The target is a Streptomyces protein of the 4'-phosphopantetheinyl transferase superfamily.

Target sequence: MTGAPLAVPVEVPGPDAPWERVLEDMARSGTAVAHARWTGWLPRDLDSPRLRASLGPHDWRRHGAMTNPAARARFVATRLLTRYAAAAVLRVSPEEVDLAYRPGGRPYLRGCDQVEVALTHTGDVAAVALSRRGRIGVDMEPLVRRMSYEGLRRLLCTSAERDTIGAMPEPERSDALLRLWTLKEAYTKAMGQGMRMGFTGFGFDQRSGDLVSRDGTPLSPGEWSFAAYPIQGTHLLSVAGHTAGWETSSDTAAGSMLDSGFLDEVTRALLEVIE

The site takes in a helix near the end of the target chain, the loop leading into it, and a neighbouring surface rich in arginine. The binder is a 70-residue minibinder that meets this site with two helices and the loop between them.

Starting binder: MMTKEEKVEAVREKLDELLYDLKEEHVAFGEENKGDWSEEEVKESEEFYLLKVKAMEFIADMIIESIRNS

This is the structural model for those sequences.
Amino acid sequence: MTGAPLAVPVEVPGPDAPWERVLEDMARSGTAVAHARWTGWLPRDLDSPRLRASLGPHDWRRHGAMTNPAARARFVATRLLTRYAAAAVLRVSPEEVDLAYRPGGRPYLRGCDQVEVALTHTGDVAAVALSRRGRIGVDMEPLVRRMSYEGLRRLLCTSAERDTIGAMPEPERSDALLRLWTLKEAYTKAMGQGMRMGFTGFGFDQRSGDLVSRDGTPLSPGEWSFAAYPIQGTHLLSVAGHTAGWETSSDTAAGSMLDSGFLDEVTRALLEVIE
Amino acid sequence: MMTKEEKVEAVREKLDELLYDLKEEHVAFGEENKGDWSEEEVKESEEFYLLKVKAMEFIADMIIESIRNS
């Protein structure tokens, strides 16, 4: 990692858990990451007036439109985690957090342009990242997810990454691909570029971990920090944080809704009906 | 056991369901947020929606071609 260090993720298992470590991380490094099994964030009543106040009008309407009970519960839990984390950092109550969305769906804190927020969830785990120092992105996958080199190499890897990762024996090769996937997802979410950047248009040097262009030359050296952490004993969480200040004049949100996660979900849904 | 033609029809039916859901989500998202968005941002939201439609159709076409070639 070449930029300023990112905060190590802190477990915050439910709304009554303390936020002191998250606040210490924000003060020390300008970034913080919280994670939980999201079931610890479920309220007892998904239809209460207190929940309505806590979610705000957009998220309340969306929660009411959801018909799948598990997805509805996860949506509520992850939005509460996000609001409580933001509230802690901003030193307000969760009901005072005004969570809004860019045209591509990326969340932001209305009325506060000095704190960036990013959210990810996979399976029963969720994570939220906050930054006072610039753009931040997160992505997460189960540690046990098997990554097919032959299926992914053309979508995911630069030629240099194929040279190094392709030579690895299994299971090392699958592990390297999982790390690469989550790092590239985190970076493109932070950049707001998604499909426009393509995962083969940039890379990570496998020895140094540095962000590189397609041809292997350093890309934005010192401006970005990257880390990947095992969390909850079950998931890999990758974080990408910008450290060079606030240059957001051309932030396009197009990529986050068309990233590989969206494509995977669509593919999975279509394949399920022919099993 | 599904035949190839039954698989193709199932994929098409699921695609229609996903496209309908996507449109409903897009309309709802736009109505909730357009008061916060500039005219440029409203257009940007429409562009995101159209890109998603194209991606879903492309993926479905690829799966259907795979079924027919199996």

All structures and effects on binding described here are computed rather than measured, and they may be mistaken. Each mutant is made from, and compared with, the working design, meaning the best one so far.

## Mutant 1: L15W+E41G

Q: Does L15W+E41G render the binder less effective at binding the target?

A: No, it is predicted to be about equally effective. In the starting binder, L15 on the first helix grazes target L270, and E41 on the second rests against target P103. The mutant cannot be placed on the target with confidence, so the tie is weak evidence that a bulky tryptophan or a flexible glycine is tolerated. Neither is kept.

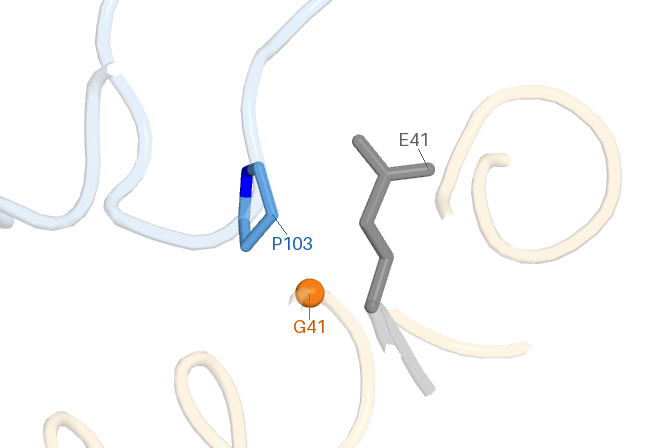
E41G beside target P103, with the old side chain in gray, the new in orange and target residues in blue. Each close-up shows one of several predicted models, with close polar atoms joined by dashes; the text follows the consensus of the predictions, so the two can differ.

## Mutant 2: A28I+D36K

Q: What is the verdict on A28I+D36K: tighter, looser, or the same binding?

A: Tighter, by prediction. On the first helix, A28 has no lasting contact, whereas the larger isoleucine reaches target R61. In the binder's loop, D36K trades a salt bridge with target R110 for a like charge beside it, which would normally be a penalty.

Elsewhere, binder E32 and N33 gain hydrogen bonds to target H58 and R110 respectively, and binder E41 forms a salt bridge with target R102. These gains and the new packing may outweigh the repulsion, though neither replacement is tested alone. Both enter the working design.

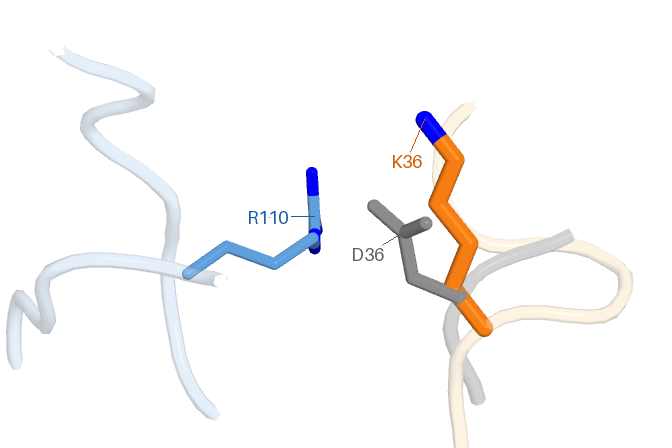
D36K and target R110.

## Mutant 3: E47Y+I59L

Q: Is complex formation with the target favoured or disfavoured by E47Y+I59L?

A: Disfavoured, in the model. Both positions lie on the second helix. I59 sits against target L263, V266, T267 and L270, while leucine, branching farther from the backbone, keeps only L263 and V266. Tyrosine at the previously unengaged position 47 merely brushes target R196. Poorer fit at 59 is a plausible cause, even though binder V11 gains contact with target I274. The pair is dropped.

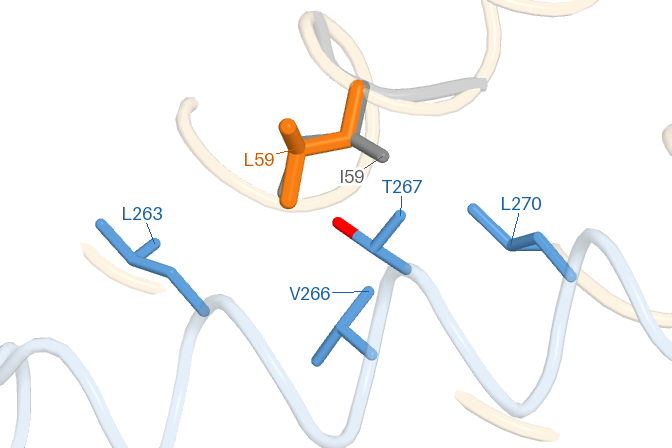
I59L with target L263, V266, T267 and L270.

## Mutant 4: M2L+F48Q

Q: How would binding shift if the binder took on M2L+F48Q?

A: It is predicted to weaken. Position 2, at the binder's tip, only skims target V273 and I274 with either side chain. On the second helix, F48 lies against target G104. Glutamine retains that contact and adds hydrogen bonds to the backbone of target S256 and M257, while binder N33 loses its bond to target R110.

Polar groups must shed water to bond at an interface, so the new bonds may not repay the loss of a broad aromatic face. The working design is unchanged.

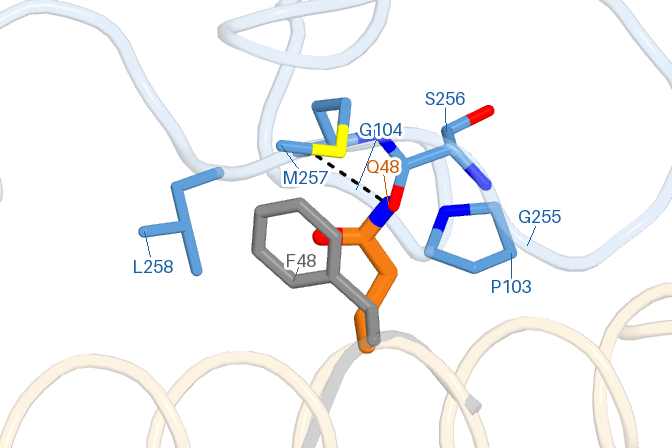
F48Q among target P103, G104 and G255 to L258.

## Mutant 5: K14Q+E31D

Q: Does K14Q+E31D do anything to binding at all?

A: Yes, it strengthens the predicted binding. K14, on the first helix, lies across target A269, L270 and V273. Glutamine stays against L270 and V273 and hydrogen-bonds to the backbone of A269. A neutral amide may suit this nonpolar patch better than a charged lysine.

Position 31 has no persistent contact before or after, but its contribution cannot be separated out. Binder V11 also meets target I274, while binder E44 comes near the like charge of target D251. Both replacements are carried forward.

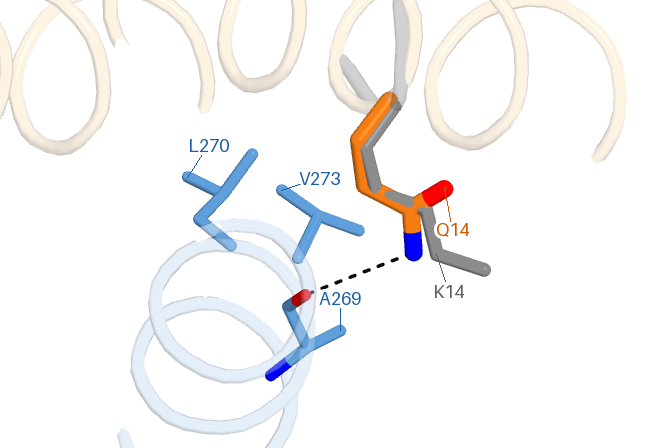
K14Q with target A269, L270 and V273.

## Mutant 6: F29L

Q: Does F29L make the binder less effective at binding the target?

A: No, it is expected to be more effective. F29, on the first helix, touches target H58, Y101 and P103, and leucine keeps Y101 and P103. Nearby contacts rearrange: binder E25 moves its salt bridge from target R61 to R62, and binder Y20 meets target T67. Binder E32 loses its hydrogen bond to H58 and its salt bridge with R61.

A somewhat smaller nonpolar side chain perhaps lets the helix settle more comfortably. F29L joins the working design.

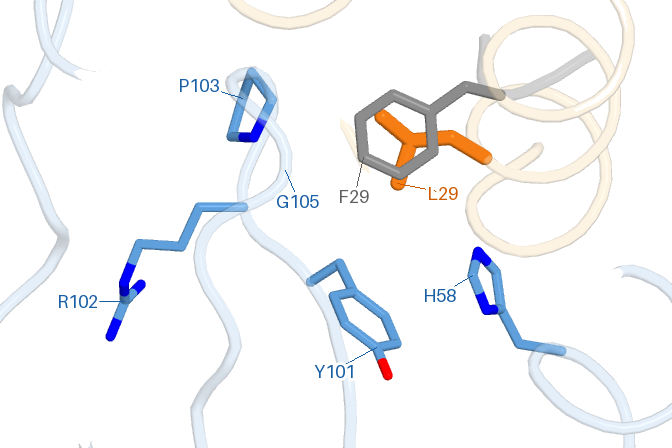
F29L with target H58, Y101, R102, P103 and G105.

## Mutant 7: E32Q+E41Q

Q: Tighter, looser, or the same: what is the verdict on E32Q+E41Q?

A: Much looser, according to the prediction. Binder E32 gives up target H58, its glutamine only grazing target R110, and position 41 comes away from target P103. The binder shifts, losing the contacts of its Y20 with target T67 and its E25 with target R62. Removing two negative charges may reduce attraction to this arginine-rich surface, though either replacement could dominate. Both are discarded.

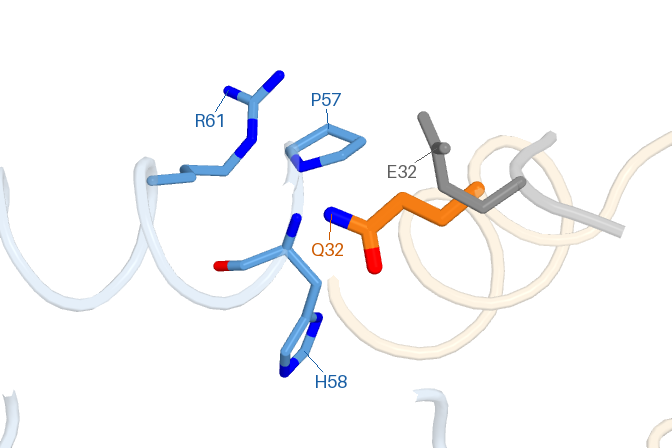
E32Q with target P57, H58 and R61.

## Mutant 8: L29A+L51F

Q: Does L29A+L51F favour or disfavour complex formation?

A: It strongly disfavours it in the model. In the working design, L29 rests on target Y101 and P103, and L51, on the second helix, rests on target L258. No reliable placement emerges for the mutant, so its contacts cannot explain the result. Alanine might leave a gap, and phenylalanine might crowd its neighbours. Both leucines stay.

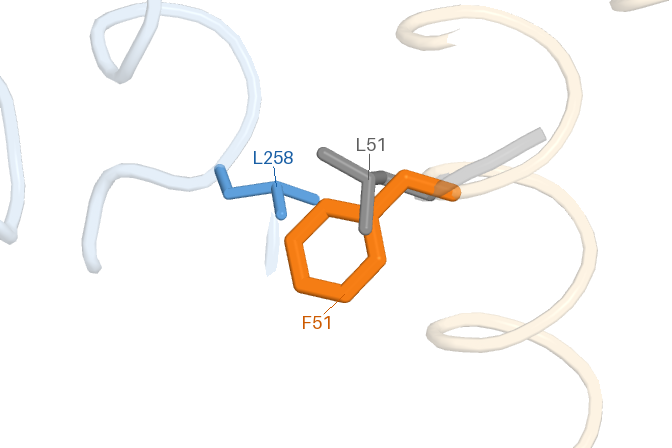
L51F beside target L258, with the mutant superimposed on the earlier design's pose.

## Mutant 9: I28V

Q: How would binding shift if the binder took on I28V?

A: It would likely weaken greatly. In the working design, I28 nestles against target H58, R61 and R62. Valine, just one carbon smaller, holds none of them. Binder Y20, E25 and D31 also lose their packing against target T67, R62 and R61 respectively.

Arginine has a hydrocarbon stem beneath its charged tip, and isoleucine's reach to those stems appears to anchor this part of the helix. I28 is retained.

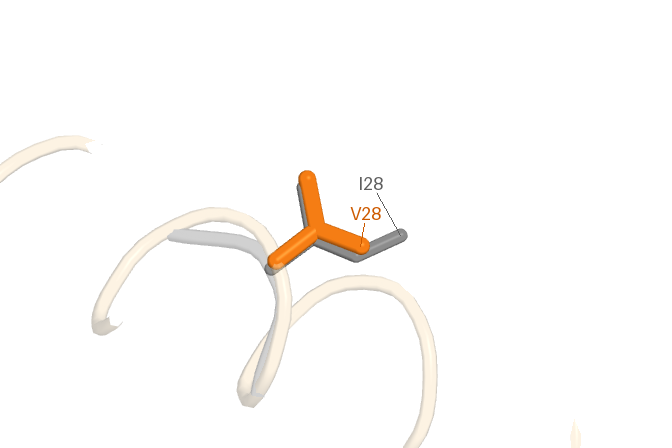
I28V, with the earlier binder superimposed on the mutant's pose and no target residues drawn.

## Mutant 10: E17L+E32D

Q: Does E17L+E32D do anything to binding?

A: Yes, the model has it strengthening binding. On the first helix, E17 only brushes target T67, and leucine there makes no lasting contact. At 32, aspartate keeps glutamate's contact with target H58 and adds a salt bridge to target R110. The shorter acid seems to place its charge better, which fits the poor showing of the mutant carrying neutral Q32, although E17L may also contribute. Both pass into the working design.

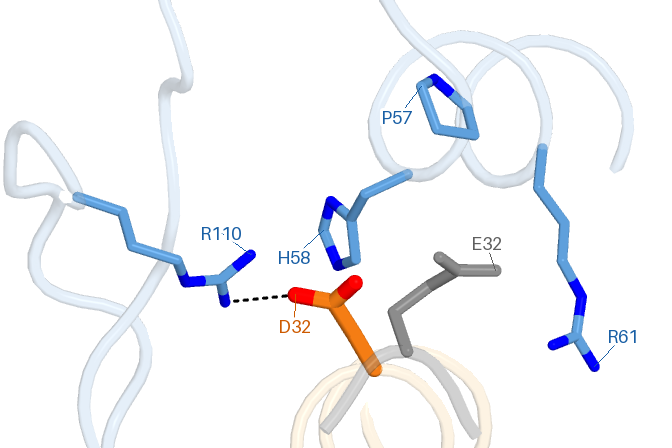
E32D with target P57, H58, R61 and R110.

## Mutant 11: I28E

Q: Does I28E render the binder less effective at binding the target?

A: Yes, it is predicted to be far less effective. An acid might seem a natural partner for target R61 and R62, yet without isoleucine's packing against them and H58, the binder has no dependable pose. Taken with I28V, this suggests that the spot needs nonpolar bulk, for which opposite charge is no substitute. The replacement is rejected.

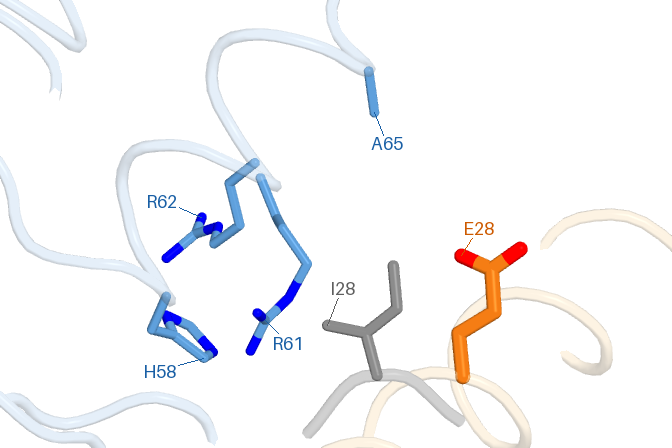
I28E with target H58, R61, R62 and A65.

## Mutant 12: D21N+I67Y

Q: What is the verdict on D21N+I67Y: tighter, looser, or the same?

A: Looser, as modelled. Binder D21, on the first helix, hydrogen-bonds to target T67, whereas asparagine, generally a weaker acceptor, barely reaches it. Near the end of the binder's second helix, position 67 touches target I274 as either isoleucine or tyrosine.

Binder M2 and V11 gain contact with I274, but binder F48 loses target A254. The missing hydrogen bond may be the cost, though the tyrosine could share the blame. Neither is adopted.

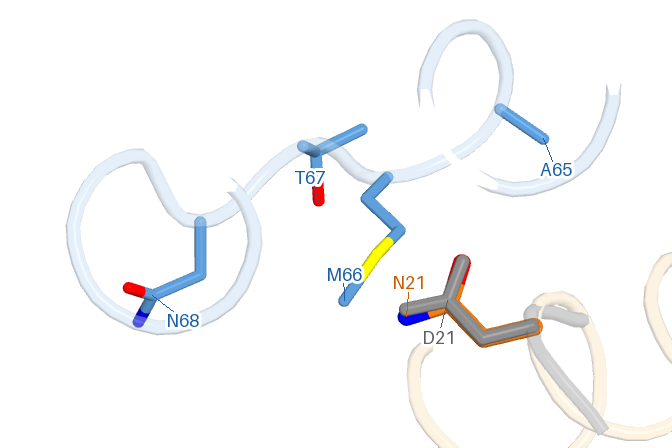
D21N with target A65, M66, T67 and N68.

## Mutant 13: E41D+S45A

Q: Is complex formation favoured or disfavoured by E41D+S45A?

A: Neither; predicted formation is about the same. Both second-helix positions remain against target P103, although binder W37 loses contact with target R102. Proline's ring offers a nonpolar surface, so the serine hydroxyl may be dispensable, and position 41 keeps its charge. The working design stays as it is.

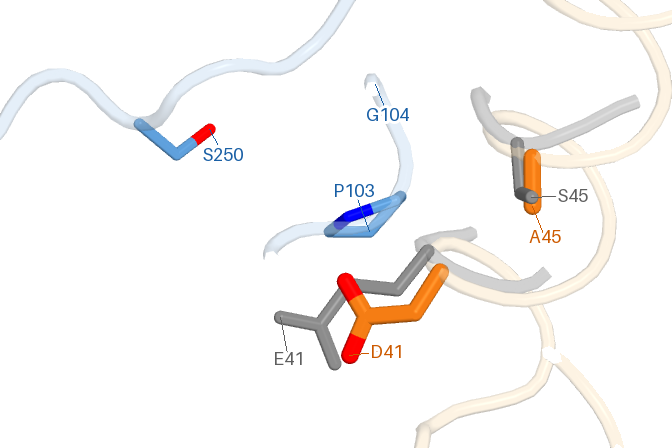
E41D+S45A with target P103, G104 and S250.

## Mutant 14: A55R

Q: How would binding shift if the binder took on A55R?

A: It is expected to weaken sharply. A55, on the second helix, lightly touches target L258, F262 and L263. Arginine packs against L263 and reaches target M195, but finds no salt bridge. A long, charged side chain is probably costly to fit among these nonpolar residues. Alanine stays.

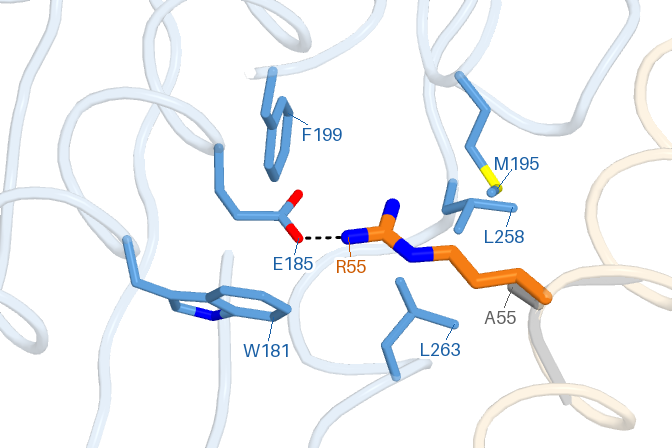
A55R with target W181, E185, M195, F199, L258 and L263, the earlier binder superimposed on the mutant's pose.

## What the target wants

The best design is mutant 10, carrying K14Q+E17L+A28I+F29L+E31D+E32D+D36K. It is predicted to bind far better than the starting binder, and its interface is modelled with confidence.

Final binder: MMTKEEKVEAVREQLDLLLYDLKEEHVILGDDNKGKWSEEEVKESEEFYLLKVKAMEFIADMIIESIRNS

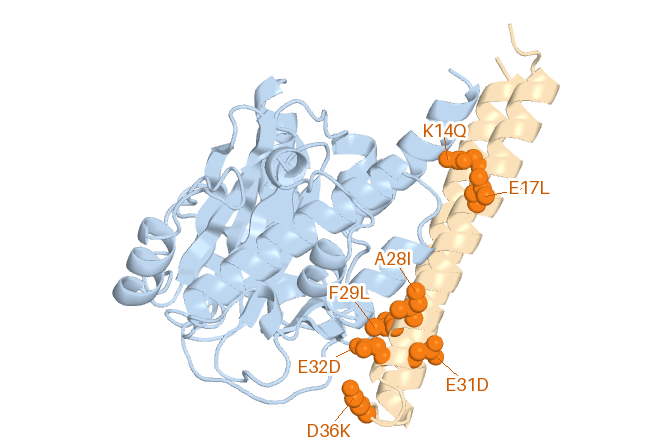
The final complex, with the target in pale blue, the binder in pale orange and side chains that differ from the start as orange spheres.

Along the target's late helix, from F262 to I274, the predictions favour a largely nonpolar face. Binder L18, M56, I59, I63 and I67 supply it, with Q14 adding a backbone hydrogen bond. Nearby, they favour keeping aromatic F48 over target P103 and G104, L51 against target L258, and small A55.

At the arginine-rich surface, the clearest predicted preferences are isoleucine at binder position 28 and leucine at 29. Acids surround them: binder D21 bonds to target T67, while binder E25, D31 and D32 pair with target R62, R61 and R110 respectively. Binder K36 remains beside R110, with no evidence that it helps on its own.

The predictions argue most directly against valine or glutamate at binder position 28 and arginine at 55. Evidence from paired replacements also cautions against neutralising the acids at 21, 32 and 41, shrinking 29 to alanine, enlarging 51, or exchanging F48 for glutamine or I59 for leucine.